The target was a GTP cyclohydrolase I family protein from Piscirickettsia salmonis. Its binding site combined several helical segments with adjoining loops and a short stretch of strand.

Target sequence: MNSAIVAHKNILPYHNHEINHSHILQALNVNQSFKLNISLENLTLISLSAKDNIEYTANIFIEYVPNNLLLEIFSLKNYIEAFKSSSTYLEQVIDIIYKDIQQTIKPNTLKVTLKRNCKADFPVTLTINSSDQ

Starting minibinder, 94 residues: SLSAEERRAIVKEIVDSEIEKDPDLKAIFEKVVKEWNASPEQQEAIKVMLRGSAAAGGITEDALDYLGLSEEEREKLKKSMKRIHKLIMKEYNQ

Backbone model:
């Protein structure tokens, strides 16, 4: 019990409540129920690693079935690019993006995939899917 | 602290007001609406794009290309987005 508590005190901070770009996201009213796929490719972003900040190329894929709101594409690009000024772990970036989209458009289903290619580290793909929640 | 919805409401209020008040922004908006023969729905979509740009403190080249703006209009719009961003940030702190 006490050893488990001691083991946790050396874990790097995982939350970053200073990262709030959600107001950049904008929505359009629409009466549509078909699944949509958005692909944003070759974005240059920065993430934390165990060592220091790492620049990477990201592909972000958003698949959702709308309720009554669509993501506005230009504001979405602005929103994602705002993470260039916010350095945190990749796992937190995808968590923030998923939650911000969910709150902004309240879609019937949502799947966010973040694919990273990084010269200084290995490539990784992270996915959060509403069906797994 | 302000929720995401409260922040977006501030963004909408300020940006929609500035489209009517800022001579450069008004002229650009009216030109785009006229050139597109924009429906009320299309006019709202342009405003939504401008809200996202002002909230971000800048406008992407993709958005500038989409609006079909001249070099002079692009510079004016970039200036307006930066100025309005400061108004938004000031309002968040009240």

Initially, helices 1, 3 and 5 of the binder converged on the target's His23, while helices 3 and 4 lay against the target's Phe74. All structures and effects on binding described here were computational predictions, plausible perhaps, but never measured. Each mutant was made from the best design so far, the incumbent, and compared with it.

## Mutant 1: V11D and A55Q

Binder Val11, in helix 1, grazed the target's His23 and Gln26, and Ala55, in helix 3, packed against His23 and Ile24. With V11D and A55Q, the design was a far poorer predicted binder and was discarded. It could not be placed reliably on the target. Both swaps put polar groups at nonpolar contact positions, so either could have been responsible.

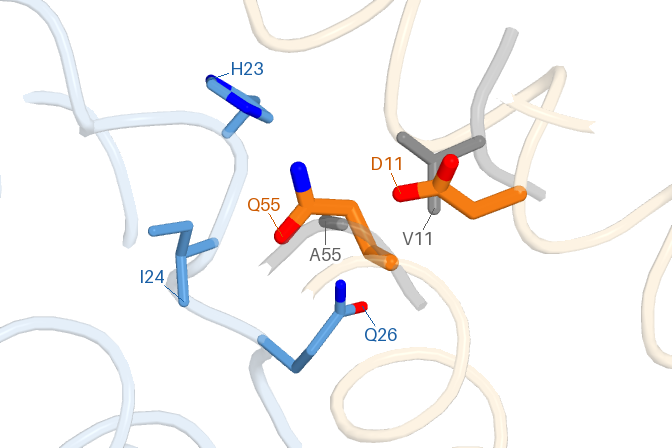
A55Q and V11D, with old side chains in gray, new ones in orange and target His23, Ile24 and Gln26 in blue. Only one of the repeated predictions is pictured each time, with dashes for its possible hydrogen bonds; the text counts only contacts that most of the models share.

## Mutant 2: V48L and S53Q

V48L and S53Q enlarged two residues of binder helix 3, where Val48 rested on the target's Gln26, Leu28 and Glu72 and Ser53 just reached Asn78. The pair was predicted to impair binding severely, and the starting design remained the incumbent. No dependable pose emerged. One or both longer side chains may have held the helix away from the target.

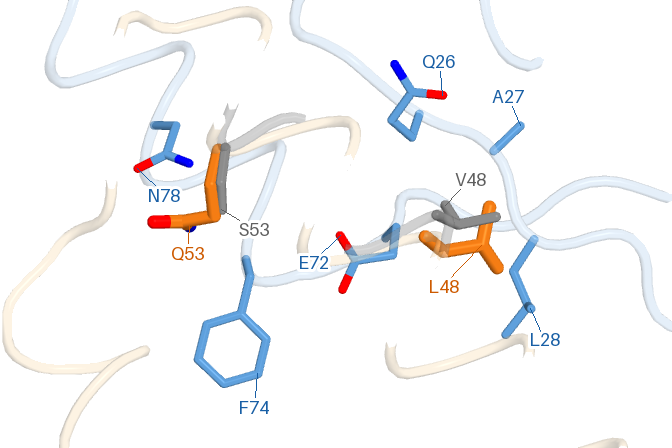
V48L and S53Q beside target Gln26, Leu28, Glu72 and Asn78.

## Mutant 3: A4S and Y66D

A4S changed a helix 1 alanine in faint contact with the target's Ser22, and Y66D changed a helix 4 tyrosine that lay against Phe74. The mutant was inferior by the score and was dropped. Its placement was uncertain. Trading an aromatic ring for a carboxylate beside a phenylalanine seemed the likelier cause, although Y66D was not tested alone.

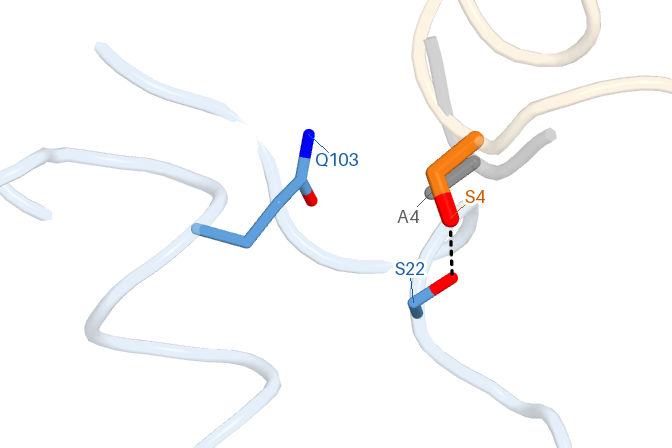
A4S with target Ser22 and Gln103.

## Mutant 4: A4Q

The single swap A4Q lengthened binder residue 4, whose alanine only brushed the target's Ser22. This was predicted to improve binding, and the mutant became the incumbent. Gln4 packed against the target's Ser22 and Gln103 and hydrogen-bonded to both, while binder Arg7 lost its packing on His23. The amide probably helped by engaging polar partners to which a methyl group could not bond.

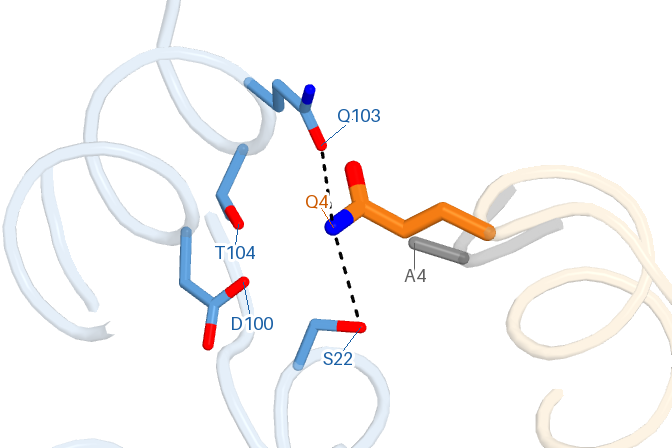
A4Q among target Ser22, Asp100, Gln103 and Thr104.

## Mutant 5: A63R

Binder Ala63, in helix 4, sat against the ring of the target's Phe74. Replacing it through A63R was predicted to be highly damaging, so alanine was retained. The complex could no longer be modelled with confidence. A long, charged side chain presumably did not fit a close, nonpolar contact made by a methyl group.

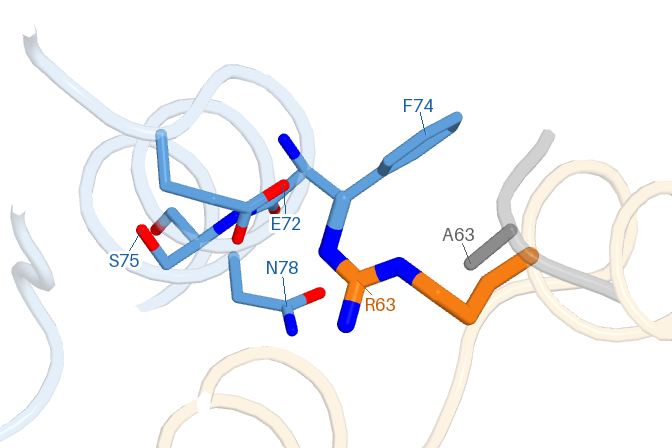
A63R near target Glu72, Phe74, Ser75 and Asn78.

## Mutant 6: S53W

In the incumbent, Ser53 of helix 3 hydrogen-bonded to the target's Asn78. S53W, made alone, gave a much poorer predicted binder and was not kept. There was no reliable pose from which to read new contacts. The swap removed the bonding hydroxyl and added a bulky indole, suggesting that this position needed small size, the hydrogen bond or both.

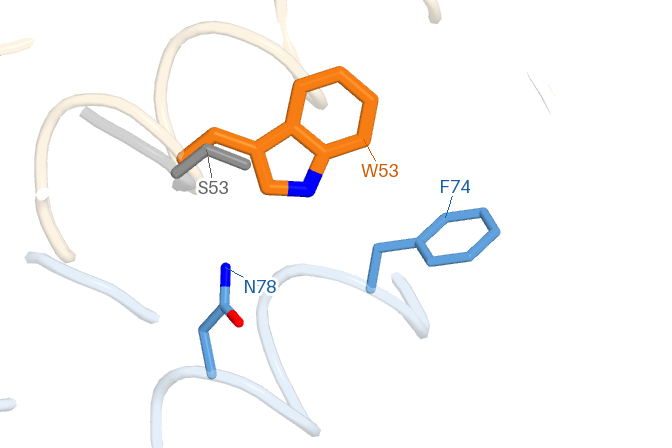
S53W with target Phe74 and Asn78.

## Mutant 7: R7M and T60S

R7M removed a charge from helix 1, where Arg7 lightly touched the target's Asn20 and His23. T60S removed a methyl group from a binder loop residue packed against Lys77 and Asn78. The result was far inferior to the incumbent by the score, and its binding mode was unresolved. Loss of either the charge or the loop packing might have mattered, but the two could not be separated.

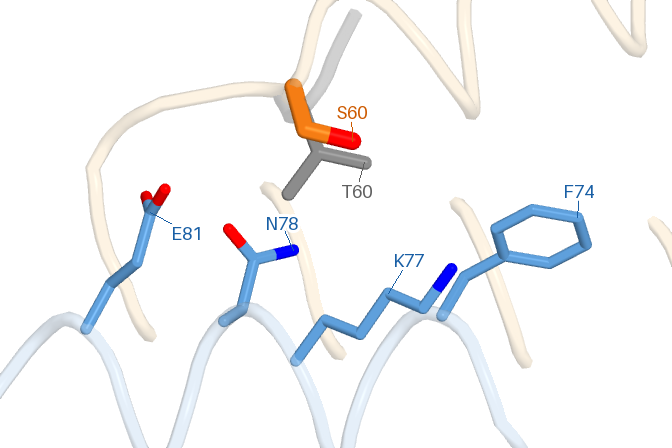
T60S, laid onto the earlier design's pose, with target Phe74, Lys77, Asn78 and Glu81.

## Mutant 8: V48A and M89E

V48A shortened the helix 3 valine that contacted the target's Gln26, Leu28 and Glu72, and M89E replaced a helix 5 methionine at the fringe of His23. Together they were predicted to be advantageous, and both passed into a new incumbent. Ala48 kept only the Gln26 contact, Glu89 had no stable target partner, and binder Ala45 now packed against Leu28. A smaller residue 48 may have let helix 3 settle closer, though neither swap could be credited alone.

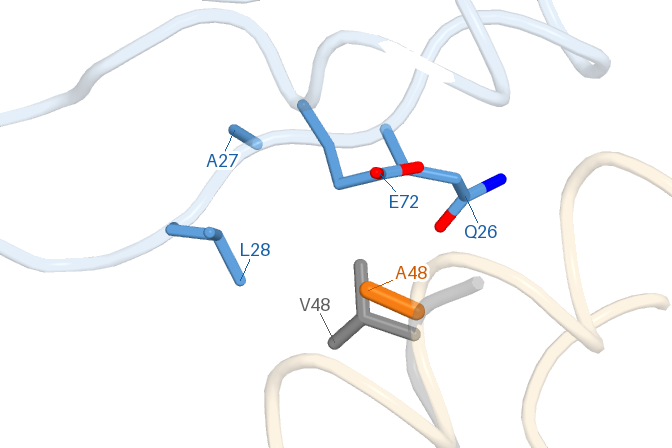
V48A facing target Gln26, Ala27, Leu28 and Glu72.

## Mutant 9: A55L and A56G

A55L and A56G altered adjacent alanines in binder helix 3. Both had touched the target's Ile24, with Ala55 also meeting His23 and Ala56 meeting Asn78. Binding was predicted to be greatly impaired, and the incumbent stood. No trustworthy arrangement of the two chains was found. Leucine may have crowded the interface, while glycine gave up a packing methyl group and could have loosened the helix.

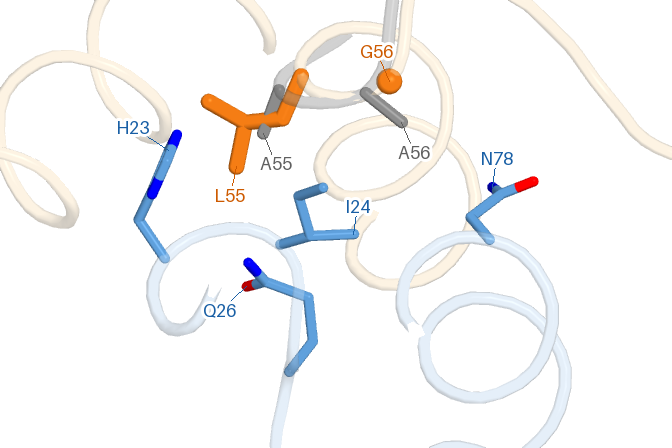
A55L and A56G with target His23, Ile24, Gln26 and Asn78.

## Mutant 10: A55L and D62E

Here A55L, at the contact with the target's His23 and Ile24, was paired with D62E in helix 4, where Asp62 formed a salt bridge with Lys77. By the score the mutant was greatly inferior, and it was set aside. Leu55 still met both partners, and Glu62 kept the salt bridge while packing against Phe74 and Lys77. However, binder Arg51 lost its packing on Gln26, as did Ala56 on Ile24. The larger residues may have preserved their own contacts while prying other parts of the interface apart.

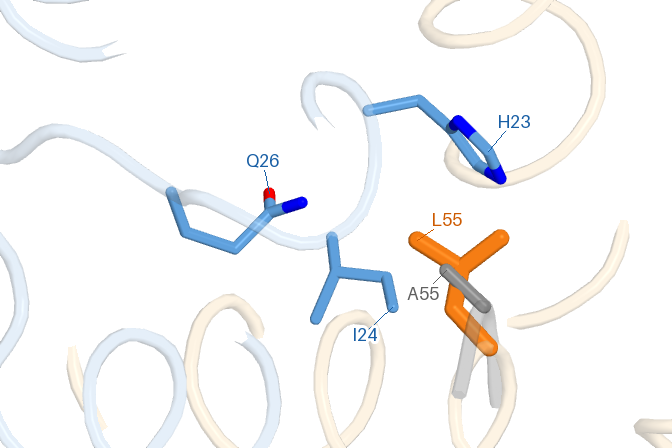
A55L beside target His23, Ile24 and Gln26.

## Mutant 11: Q4S

Q4S shortened binder Gln4, which in the current incumbent leaned on the target's Ser22 and hydrogen-bonded to Asp100. The swap was predicted to be tolerated, with essentially no change, and the incumbent kept its glutamine. Ser4 formed a hydrogen bond to Ser22. A short hydroxyl apparently served this polar patch about as well as a longer amide.

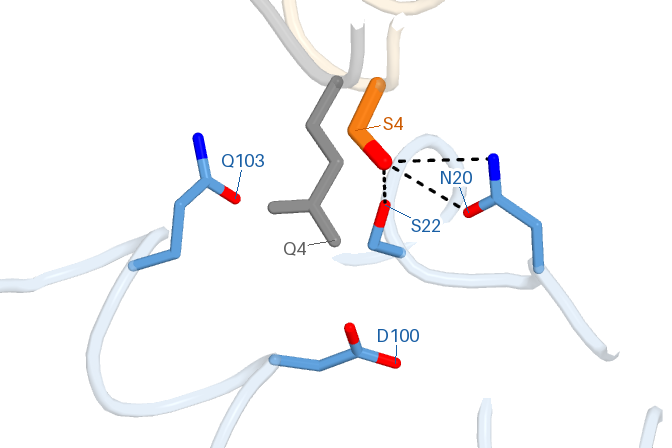
Q4S among target Asn20, Ser22, Asp100 and Gln103.

## Mutant 12: A55R and A56I

A55R and A56I enlarged both helix 3 alanines that lay over the target's His23, Ile24 and Asn78. This design was a far poorer predicted binder, and neither swap was carried forward. It lacked a convincing pose. The helix probably approached the target too closely here to accommodate a long arginine together with a branched isoleucine.

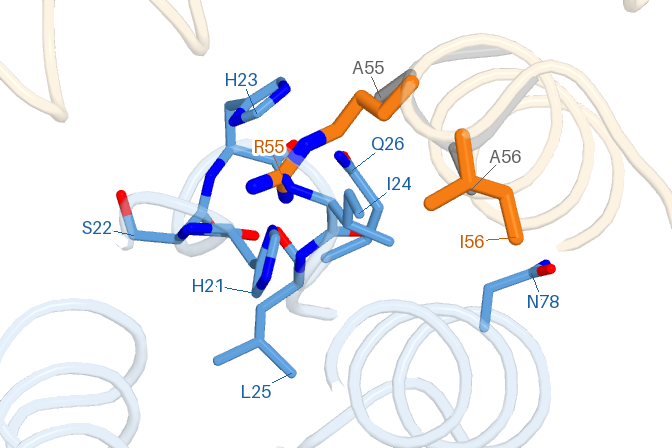
A55R and A56I, laid onto the earlier design's pose, with target His23, Ile24, Gln26 and Asn78.

## Mutant 13: R7D and S53K

R7D reversed the charge of binder Arg7, which skimmed the target's Asn20 and His23, and S53K replaced the serine bonded to Asn78. The combination was predicted to be severely damaging and was rejected. New contacts could not be assigned with confidence. As with glutamine and tryptophan, a large residue at position 53 was a plausible cause, but the charge reversal could also have contributed.

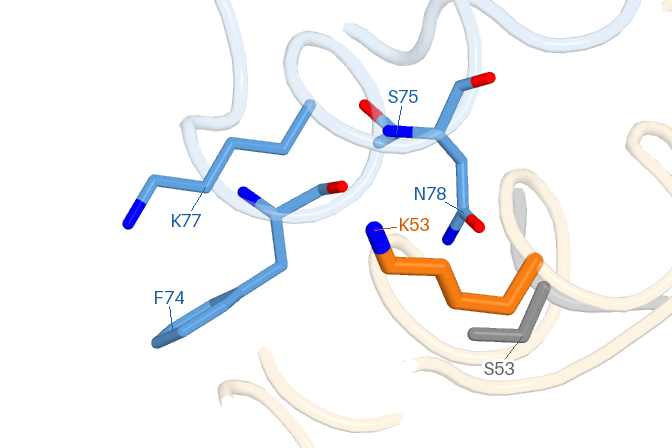
S53K, laid onto the earlier design's pose, with target Phe74, Ser75, Lys77 and Asn78.

## Mutant 14: Q4S and Y92F

Q4S again replaced the glutamine contacting the target's Ser22 and Asp100, while Y92F removed the hydroxyl from a helix 5 tyrosine resting on His23. The mutant was a better predicted binder and took over as incumbent. Ser4 hydrogen-bonded to Ser22 and Gln103, Phe92 stayed against His23, and binder Glu5 gained a salt bridge with the target's Lys106. Because Q4S alone had been neutral, the gain probably depended on Y92F, by itself or in combination. Residue 92 kept the same partner, so its contacts did not explain why.

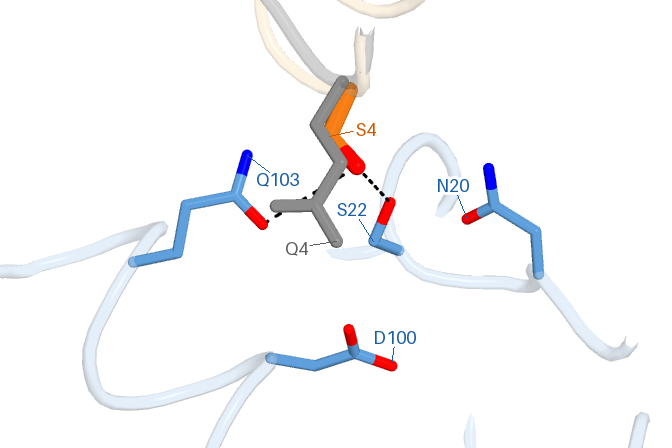
Q4S with target Asn20, Ser22, Asp100 and Gln103.

## Mutant 15: R8N and A55L

Binder Arg8, in helix 1, hydrogen-bonded to the target's Ser22 backbone and to Thr104, and packed against His23 and Thr104. R8N shortened it, and A55L enlarged the alanine on His23 and Ile24. The swaps were predicted to impair binding heavily, leaving the incumbent in place. No clear pose was obtained. Asparagine was probably too short to span the arginine's partners, although A55L had already appeared in two large predicted losses.

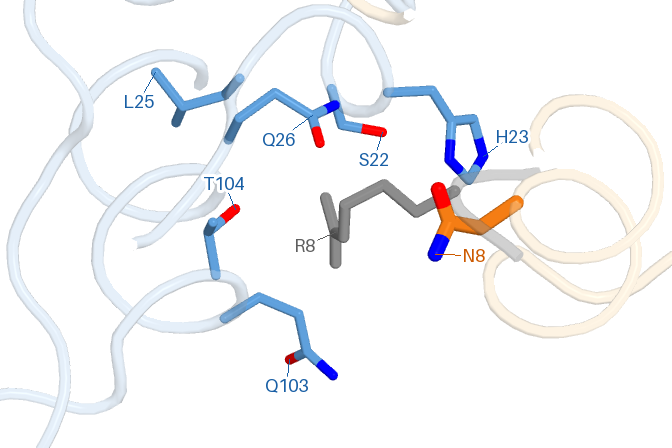
R8N near target Ser22, His23, Gln103 and Thr104.

## Mutant 16: A55G and A56P

A55G and A56P placed glycine and proline in binder helix 3, where the alanines covered the target's His23, Ile24 and Asn78. The mutant was far inferior by the score and went no further. Both new residues only grazed Ile24. Binder Glu5 also lost its salt bridge with Lys106, and Ala45 its packing on Leu28. Glycine and proline both tend to destabilize helices, so a distorted helix 3 may have shifted the wider interface.

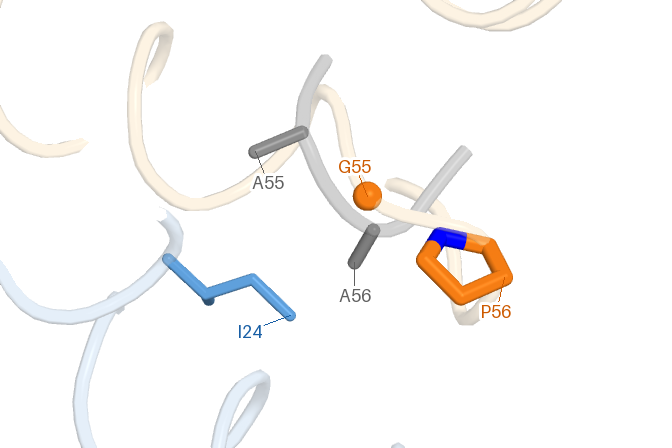
A56P and A55G with target Ile24, the old binder laid onto the new pose.

## Mutant 17: A63Y and Y66N

A63Y and Y66N effectively moved a tyrosine one turn along binder helix 4, changing two residues that both pressed on the target's Phe74. The exchange was predicted to be very damaging, and the incumbent was unchanged. The mutant found no well-defined position on the target. Tyr63 may have been too bulky for the alanine's space, and Asn66 too small and polar to replace the aromatic contact.

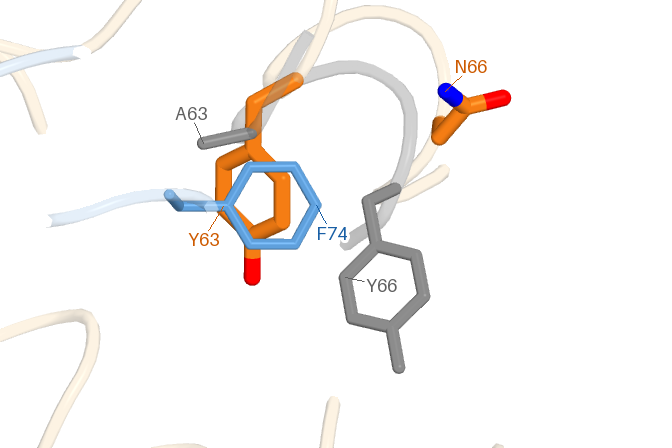
Y66N and A63Y, laid onto the earlier design's pose, around target Phe74.

## Mutant 18: R7Q and R51Y

R7Q and R51Y replaced two binder arginines: Arg7 in helix 1, by now packed against the target's His23 again, and Arg51 in helix 3, which lay on Gln26. The result was a poorer predicted binder and was not adopted. Gln7 hydrogen-bonded to Asn20 instead of packing against His23, while Tyr51 maintained the Gln26 contact. The new bond may not have offset the lost packing or the removal of two positive charges.

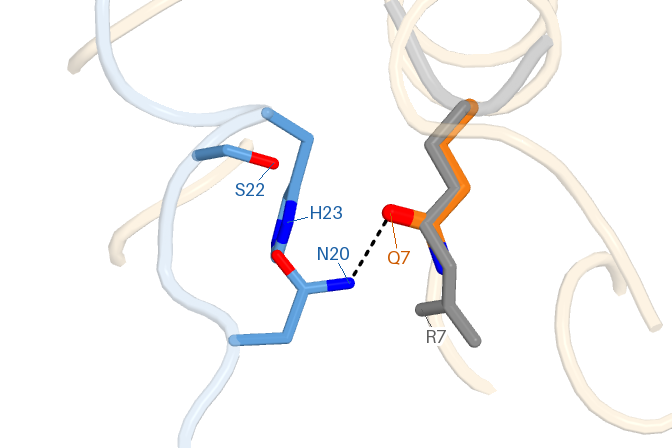
R7Q beside target Asn20, Ser22 and His23.

## Final design

Mutant 14 was the best design overall. It differed from the start by A4S, V48A, M89E and Y92F, was a far better predicted binder, and had a confidently modelled interface.

Final sequence: SLSSEERRAIVKEIVDSEIEKDPDLKAIFEKVVKEWNASPEQQEAIKAMLRGSAAAGGITEDALDYLGLSEEEREKLKKSMKRIHKLIEKEFNQ

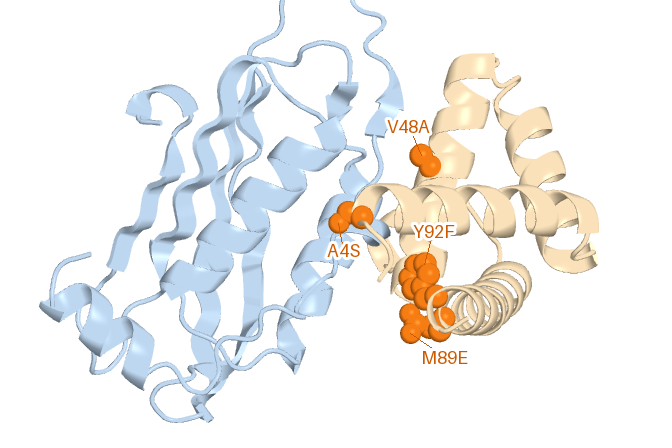
The whole final complex, with the target in pale blue, the binder in pale orange and side chains that differ from the start as orange spheres.

## What the predictions favored

The predictions favored close packing at two target patches. At His23 and Ile24, the binder used small, helix-forming Ala55 and Ala56, with Arg7, Val11, aromatic Phe92 and the long, hydrogen-bonding Arg8 gathered around the histidine. At the target's Phe74, it used Met49, small Ala63 and aromatic Tyr66, flanked by acidic Asp62 pairing with Lys77 and compact Ser53 bonding to Asn78.

Toward the edge, a hydrogen-bonding serine or glutamine suited binder position 4, and Glu5 complemented the target's Lys106. Alanine at binder position 48 was favored together with glutamate at 89, accompanied by packing of Ala45 against the target's Leu28.

The clearest things to avoid, each shown by a single swap, were tryptophan at binder position 53 and arginine at 63, and probably other bulky residues there. Paired swaps argued less directly against enlarging Ala55 or Ala56, replacing them with helix breakers, exchanging Tyr66 for a small polar residue, or removing the interface arginines. Overall, the predictions favored small side chains where the binder's helices lay closest to the target, with aromatic and polar contacts around them.